The starting design was a nanobody directed at a single-stranded DNA-binding protein from Mycoplasmatota, possibly one domain of the full protein. All structures and binding outcomes described here were computed rather than measured.

Target sequence: MLNQVTLIGRLTHDPFVKTTEDGKKVSDIQIAVQRAFKNMDGLYETDFVSCSLWQGSAEIIENYCKKGSMVAIRGRLQTKRVELASNKTISVIELVGERVIHLSSTFKNAPSCPEEDA

Starting nanobody: QVQLVESGGGLVQPGGSLRLSCAASGFDIEKFHMYWVRQAPGKGPEWLSHMYAFVDDTKYTDSVKGRFTISRDNAKNTLYLQMNSLKPDDTAVYYCVAYDFMHGGRLYWGQGTQVTVSS

A model of the two together, with the target as the first chain:
């Protein structure tokens, strides 16, 4: 079935890559995404969205991006069980990035984040 | 291991102030989403305020907005809740909670500190 999310925002931190027990590379990032509309107080709010990038996408983000880098993410949503307390779990939504592109406001010198499918 | 230890609770009169502290160990407080949650007797948990990882943006529930201030000191690895204009309805156990979105999305809870507001 269809499950797709696209967003553009800025990294809130320098990314880093870790290796899972299976030997797969992953980078969990947080992206600041400003809302395109004002709230009741006339201000543009910012959403802070977590995203997991895998394998080549993880390598791209670590190698070409840093805190403040603007990125475009295409991915899918999936559910995850999180233990809230003993014997109690909740379902949370996580974003898995399948494609990442580093967006530069001024492109003078390479490198930039190349487009990557995960 | 990740540990969160709250302190600074106690008995205070209505209109008074308290500052809660949450000392974190086993992780860098800056890298987690950090929350203050309270639970009054016979009620469910109320999520009062939070700070996102890496950014200084803060959010508050309406019942405490303007009276409570969340902050963190990354150098001391400590989260704070400044509580002003306290009311009897603020009487509860206050918990520090951390969310590790980078390592499997797990929540970590402190032991809680009791705040009692009465004359």
């Amino acid at each position: 079935m269809l499950n797709q999310v696209t967003l553009i925002g800025r990294l809130t931190h320098d990314p880093f890559v870790k290796t899972t027990e299976d030997g797969k590379k992953v980078s969990d990032i947080q992206i600041a995404v400003q809302r395109a509309f004002k709230n009741m107080d006339g201000l543009y709010e910012t959403d802070f969205v977590s995203c997991s990038l895998w394998q080549g996408s993880a390598e791209i983000i670590e190698n070409y991006c840093k805190k403040g880098s603007m990125v475009a993410i295409r991915g899918r949503l999936q559910t995850k069980r999180v233990e809230l307390a003993s014997n109690k779990t909740i379902s949370v939504i996580e974003l898995v990035g399948e494609r990442v592109i580093h967006l530069s406001s001024t492109f003078k010198n390479a490198p930039s984040c190349p487009e990557e499918d995960a | 291991q990740v540990q969160l230890v709250e302190s600074g609770g106690g008995l205070v009169q209505p209109g008074g102030s308290l500052r809660l502290s949450c000392a974190a160990s086993g992780f860098d407080i800056e890298k987690f989403h950090m929350y203050w949650v309270r639970q009054a007797p016979g009620k469910g948990p109320e999520w009062l305020s939070h700070m996102y990882a890496f950014v200084d943006d803060t959010k508050y529930t309406d019942s405490v907005k303007g009276r409570f201030t969340i902050s963190r000191d990354n150098a001391k690895n400590t989260l704070y809740l400044q509580m002003n204009s306290l009311k009897p309805d603020d009487t509860a156990v206050y918990y520090c909670v951390a969310y590790d979105f980078m390592h499997g999305g797990r929540l970590y809870w402190g032991q809680g500190t009791q705040v009692t507001v009465s004359s």

Residues are numbered sequentially along each chain, not by an antibody scheme, and belong to the nanobody unless assigned to the target. In CDR2, Tyr52, Val55 and Asp57 lay against target Phe48, while Phe54 covered target Thr12 and His13. Val55 also reached that threonine, and the Ala53 backbone hydrogen-bonded to target Gln30. In CDR3, Phe101 met target Gln30 and Ser50, and Met102 and His103 together engaged target Phe16, Lys18 and Asp28. Tyr99 touched target Val82, Leu107 touched target Val82 and Leu84, and framework Trp109 hydrogen-bonded to the backbone of that leucine.

Each mutant was built from and compared with the reference, the best design at that point.

## His33Gly/Phe54Tyr

His33 in CDR1 only grazed target Gln30 and Ser50, whereas Phe54 rested on target Thr12 and His13. Predicted affinity was essentially unchanged, and the starting design remained the reference. Tyr54 kept the same partners and Gly33 had no steady contact, while Met102 and His103 lost hold of target Lys18. The site appeared to accept a hydroxyl on the ring, at least in this pairing.

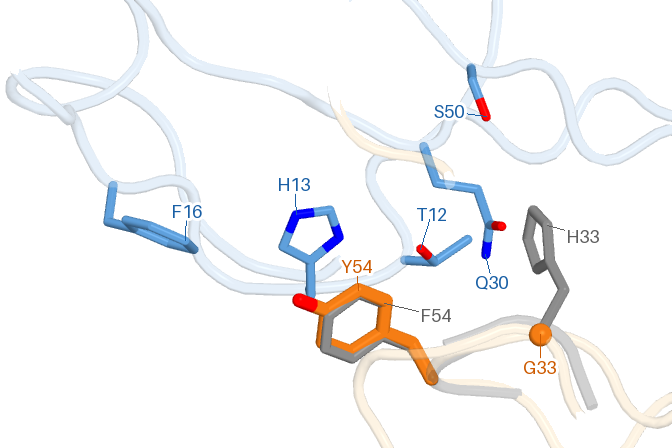
Phe54Tyr and His33Gly, with old side chains in gray, new ones in orange and target Thr12, His13, Phe16, Gln30 and Ser50 in blue. Dashes in these pictures mark polar contacts in a single prediction; the description keeps to bonds found in a majority of the models.

## Phe54Lys/Gly105Asn

Phe54, over target Thr12 and His13, was changed along with CDR3 Gly105, which brushed target Lys80 and Val82. The pair was predicted to impair binding severely, and no reliable pose emerged. Replacing a flat ring with a flexible, charged chain may have cost packing, but crowding or backbone strain from Asn105 could also have contributed.

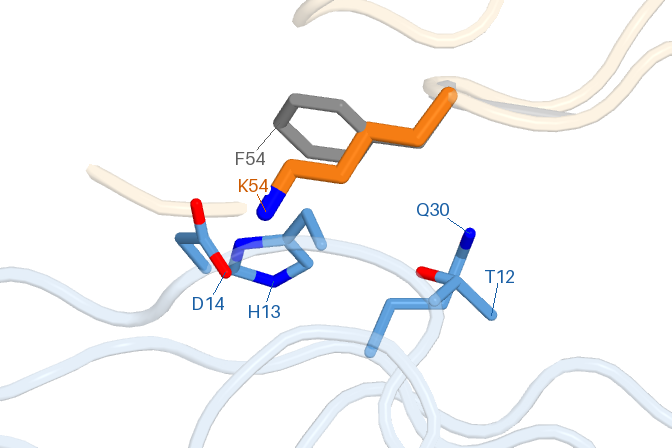
Phe54Lys laid onto the reference pose, near target Thr12, His13, Asp14 and Gln30.

## Asp56Asn

Asp56 in CDR2 had no lasting contact with the target. The predicted effect of the change was neutral, and it was not retained. Asn56 likewise stayed clear of the target, suggesting that the charge here mattered little.

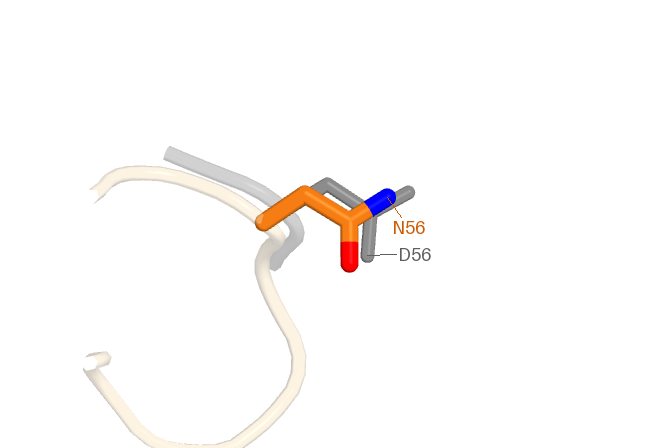
Asp56Asn, with no target residue close enough to be drawn.

## Gly104Thr

Gly104 in CDR3 made only glancing contact with target Lys80. Predicted affinity increased greatly, and this mutant became the reference. Thr104 itself had no steady partner, but the contacts of its neighbours changed. Phe101 gained packing against target His13, Asp28 and Ile29, Met102 left target Asp28, and Met102 and His103 released target Lys18. Threonine allows far fewer backbone conformations than glycine, so it may have favoured a loop shape that seated Phe101 more fully.

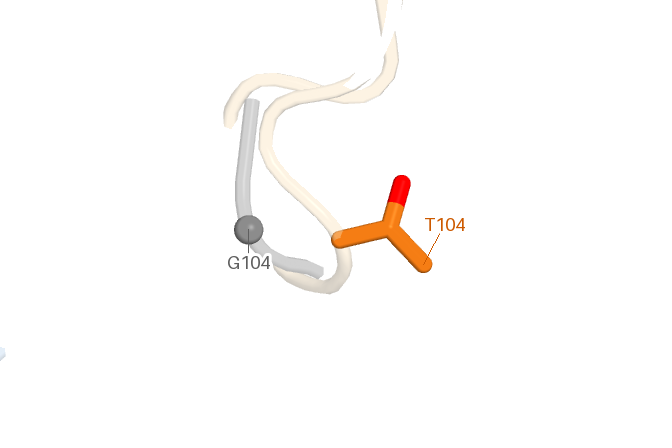
Gly104Thr, with the old binder laid onto the new pose and no target residue near enough to show.

## Val55Phe

Val55 in CDR2 touched both target Thr12 and Phe48. The change was expected to reduce affinity sharply, and the mutant could not be placed with confidence. Both side chains are hydrophobic, so the likely difficulty was fitting a large ring into a space suited to valine.

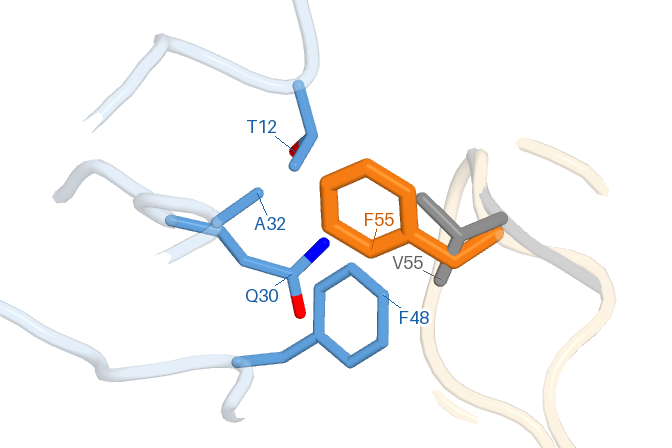
Val55Phe superposed on the reference pose, with target Thr12, Gln30, Ala32 and Phe48.

## Phe54Leu/Phe101Tyr

Phe54 covered target Thr12 and His13, and Phe101 now lay against target His13, Asp28, Ile29 and Gln30. The predicted effect was strongly negative, with no dependable model of the complex. Leucine lacks a flat aromatic face and tyrosine adds a polar tip, and either could have disturbed the packing around target His13.

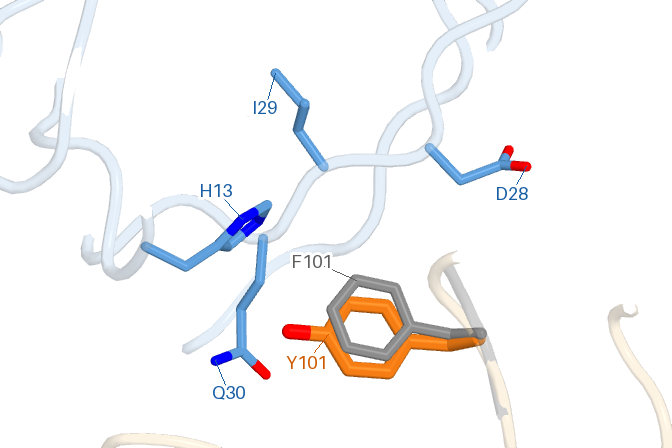
Phe101Tyr placed on the reference pose, beside target His13, Asp28, Ile29 and Gln30.

## Ala53Glu

Ala53 in CDR2 hydrogen-bonded through its backbone to target Gln30. Glutamate was predicted to impair binding greatly and left the pose uncertain. Although the bond did not involve the side chain, such a close backbone approach may have left little room for a longer one.

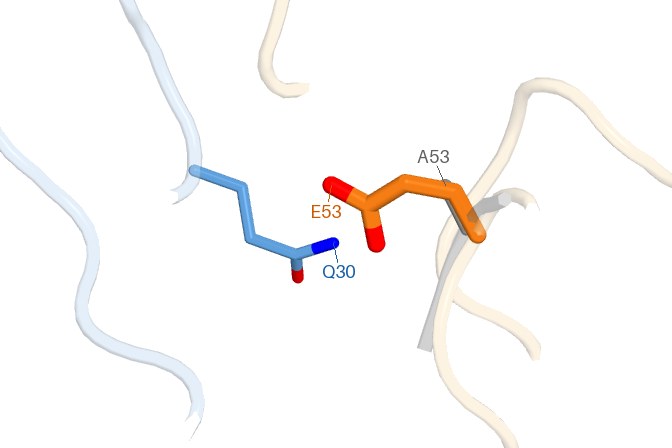
Ala53Glu overlaid on the reference pose, next to target Gln30.

## Leu107Phe

Leu107 in CDR3 had touched target Val82 and Leu84 at the start but had no steady contact in the current reference. Phenylalanine was expected to enhance affinity and was carried forward alongside Thr104. Phe107 packed against both target residues, probably because its larger ring reached a hydrophobic strand surface that leucine no longer covered.

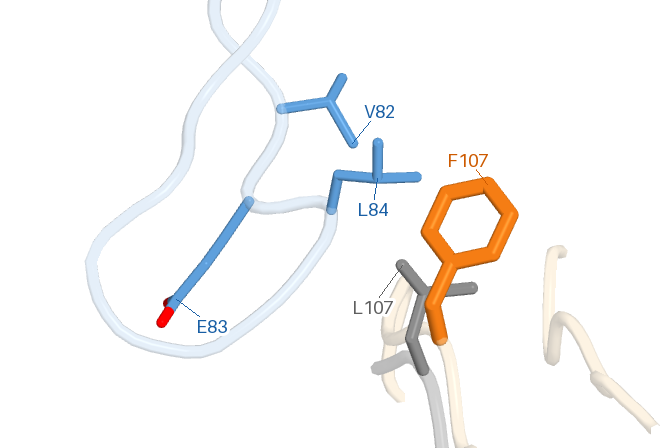
Leu107Phe beside target Val82, Glu83 and Leu84.

## Val55Gln/Asp57Tyr

Both CDR2 residues lay against target Phe48, and Val55 also met target Thr12. Predicted affinity decreased steeply, and no convincing pose was found. Glutamine is longer and more polar than valine, so a poor fit would agree with the Val55Phe result, although the effect of Tyr57 could not be separated.

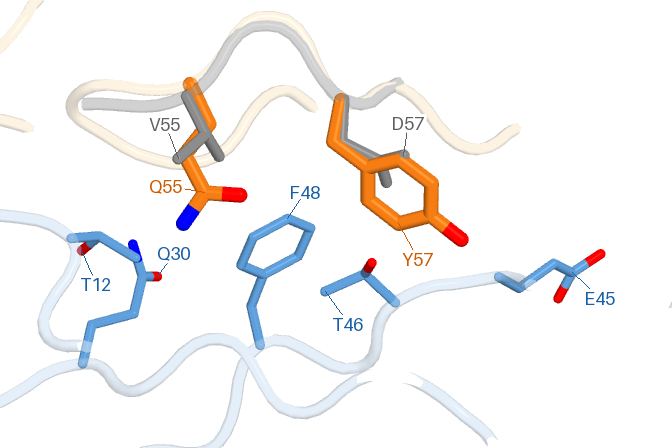
Val55Gln and Asp57Tyr laid onto the reference pose, with target Thr12, Gln30, Glu45, Thr46 and Phe48.

## Ala53Gln

This mutant returned to Ala53, whose backbone bonded to target Gln30. The predicted effect was again strongly negative, and the binding mode was unresolved. Because neutral glutamine fared as poorly as glutamate, size was a more plausible cause than charge.

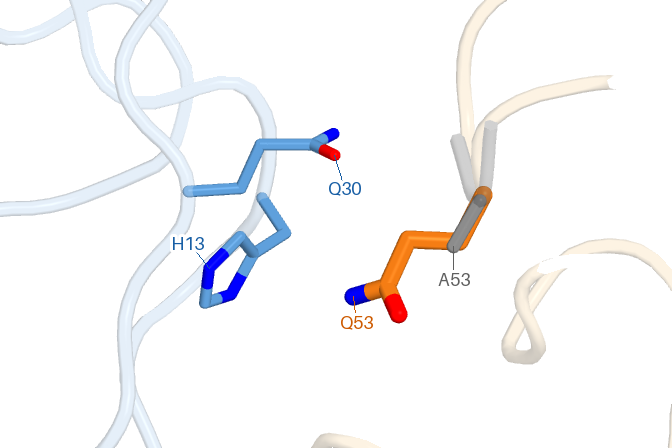
Ala53Gln superposed on the reference pose, near target His13 and Gln30.

## Phe54Tyr/Phe107Leu

Phe54 sat on target Thr12 and His13, and Phe107 on target Val82 and Leu84. Changing both was expected to reduce affinity greatly. Tyr54 preserved its contacts, but Leu107 merely skimmed target Val82, and Trp109 lost its hydrogen bond to the target Leu84 backbone. These losses pointed toward position 107, though a cost from Tyr54 in this background could not be excluded.

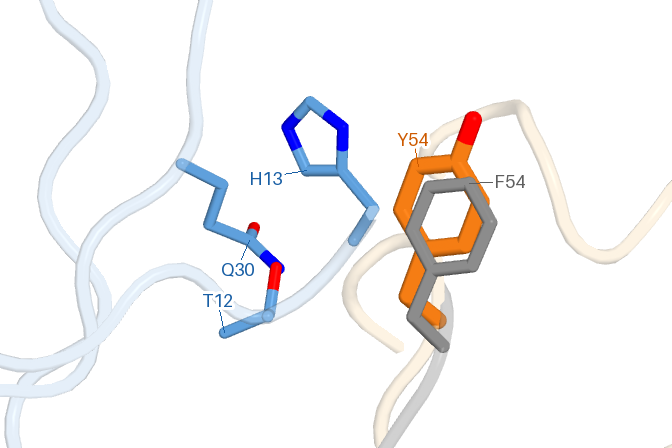
Phe54Tyr with target Thr12, His13 and Gln30.

## Phe54His/Met102Glu

Phe54 contacted target Thr12 and His13, while Met102 in CDR3 lay on target His13 and Phe16. Together the changes were predicted to impair binding heavily, and no trustworthy pose resulted. Histidine offers a smaller, more polar ring, and glutamate may have been repelled by nearby target Asp14 and Asp28. Either could account for the result.

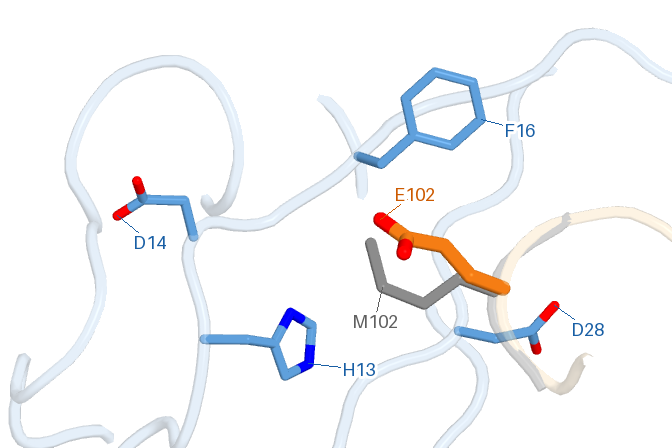
Met102Glu placed on the reference pose, among target His13, Asp14, Phe16 and Asp28.

## Tyr52Phe/Asp57Phe

Tyr52 and Asp57 both rested against target Phe48. This pair was predicted to improve binding and joined Thr104 and Phe107 in the reference. Both new rings packed on target Phe48, and His33 gained a hydrogen bond to target Gln30. Removing a hydroxyl and a charge plausibly gave the target's aromatic ring more compatible surroundings, but neither change was tested alone.

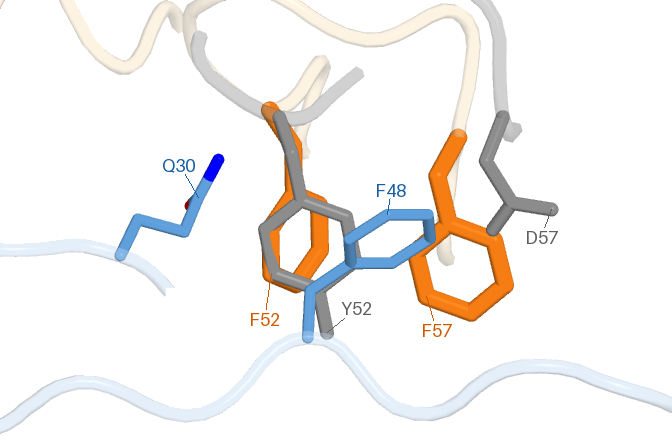
Tyr52Phe and Asp57Phe with target Gln30 and Phe48.

## Met102Gln

Met102 packed against target His13 and Phe16. With glutamine in its place, predicted affinity stayed about level, so the reference kept methionine. Gln102 hydrogen-bonded to target His13, and this polar contact may have roughly compensated for the lost packing.

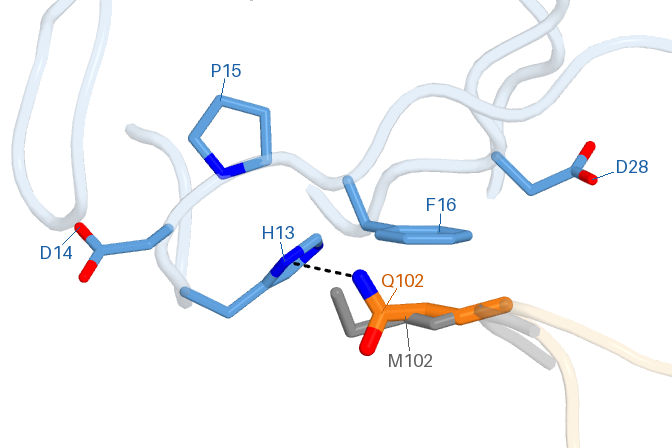
Met102Gln near target His13, Asp14, Pro15, Phe16 and Asp28.

## His33Thr/Phe101Arg

His33 now hydrogen-bonded to target Gln30, and Phe101 occupied the site formed by target His13, Asp28, Ile29 and Gln30. A large decrease in affinity was predicted, and the complex could not be modelled reliably. Threonine may have been too short to keep the bond, and arginine may have fitted the ring's site poorly.

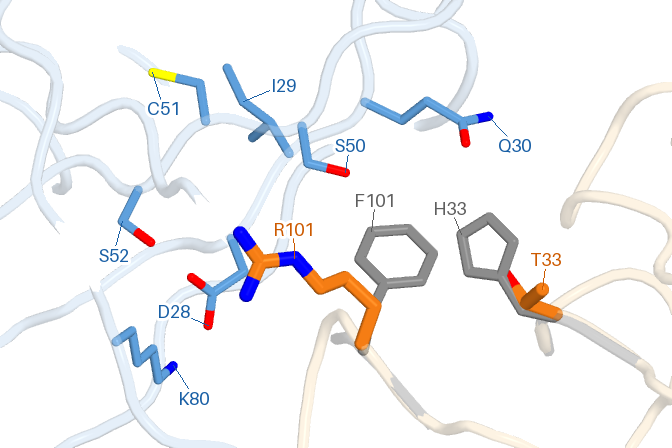
Phe101Arg and His33Thr overlaid on the reference pose, with target Asp28, Ile29, Gln30, Ser50, Cys51, Ser52 and Lys80.

## Asp28Glu/Met102Gln

The nanobody's own Asp28, in CDR1, had no steady target contact, while Met102 touched target His13 and Phe16. The pair was expected to leave affinity much the same and was not adopted. Glu28 also found no steady partner. Gln102 packed against and hydrogen-bonded to target His13, and also bonded to the target Asp14 backbone. Once more, new hydrogen bonds appeared only to substitute for methionine's packing.

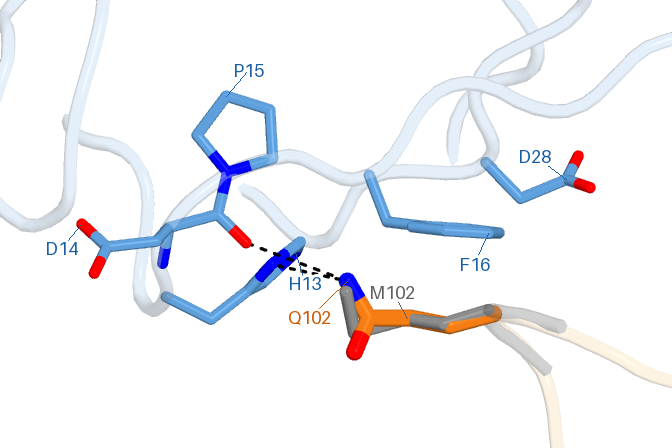
Met102Gln in the double mutant, with target His13, Asp14, Pro15, Phe16 and Asp28.

## Phe101Arg

Here Phe101, which lay against target His13, Asp28, Ile29 and Gln30, was changed alone. Arginine was predicted to impair binding severely and gave no credible pose. It was therefore sufficient for a large predicted loss without His33Thr. A possible salt bridge to target Asp28 apparently could not replace the fit of the phenyl ring.

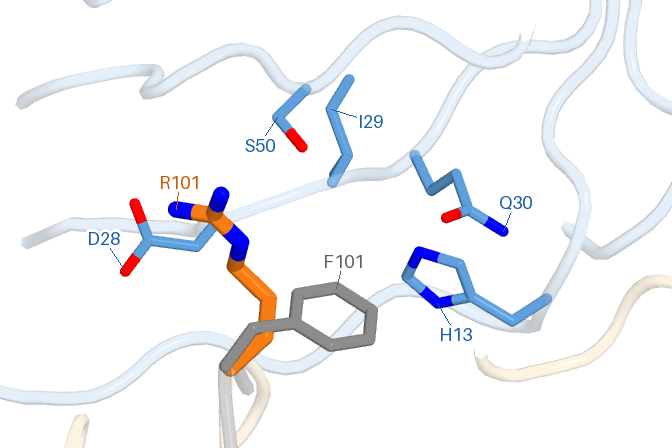
Phe101Arg laid onto the reference pose, with target His13, Asp28, Ile29, Gln30 and Ser50.

## Phe101Tyr

This change added only a hydroxyl to the ring held by target His13, Asp28, Ile29 and Gln30. Its predicted effect was strongly negative. The nanobody shifted, leaving Tyr101 in faint contact with target Ile101. His33 lost its bond to target Gln30, and Phe54 came away from target Thr12. Taken with the arginine result, this suggested a snug site with no room for a longer, polar-tipped side chain.

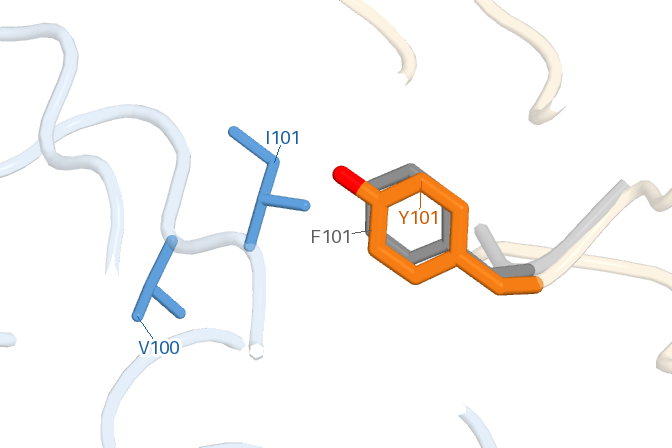
Phe101Tyr, with the old binder laid onto the new pose, near target Val100 and Ile101.

## The final design and the target's preferences

The best design carried Tyr52Phe/Asp57Phe/Gly104Thr/Leu107Phe. Its predicted affinity was far higher than that of the starting design, and its interface was modelled with confidence.

Final nanobody: QVQLVESGGGLVQPGGSLRLSCAASGFDIEKFHMYWVRQAPGKGPEWLSHMFAFVDFTKYTDSVKGRFTISRDNAKNTLYLQMNSLKPDDTAVYYCVAYDFMHTGRFYWGQGTQVTVSS

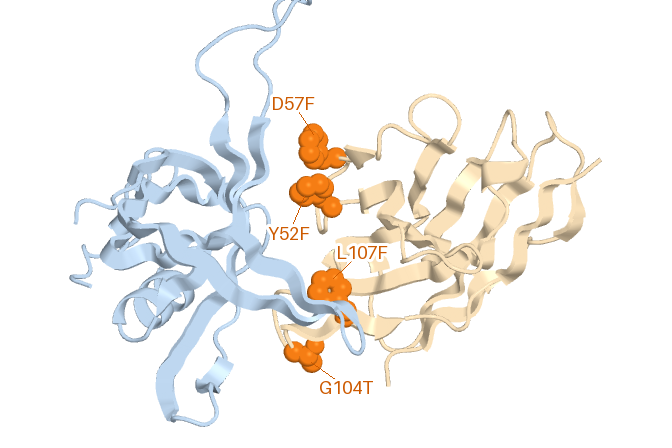
The whole final complex, with the target in pale blue, the nanobody in pale orange and side chains that differ from the start as orange spheres.

The predictions favoured phenylalanine at position 101, against target His13, Asp28, Ile29 and Gln30, and threonine over glycine at 104, probably for loop shape. Around target Phe48 they favoured the pair Phe52 and Phe57, together with compact Val55. Small Ala53 suited the backbone approach to target Gln30, which also bonded to His33. Phe54 covered target Thr12 and His13, and tyrosine was its only replacement to retain a pose. On the target strand bearing Val82 and Leu84, Phe107 was preferred to leucine, with framework Trp47 and Trp109 also engaging target Leu84. Position 102 accepted methionine or glutamine, and conservative changes at nanobody positions 28 and 56 appeared to matter little.

The predictions argued against longer side chains at 53, a bulky ring at 55, and tyrosine or arginine at 101. Lysine, leucine or histidine at 54, glutamine at 55 and glutamate at 102 were also disfavoured, though only in double mutants. Overall, the modelled target preferred closely fitted nonpolar rings, with small residues kept where the chains came closest.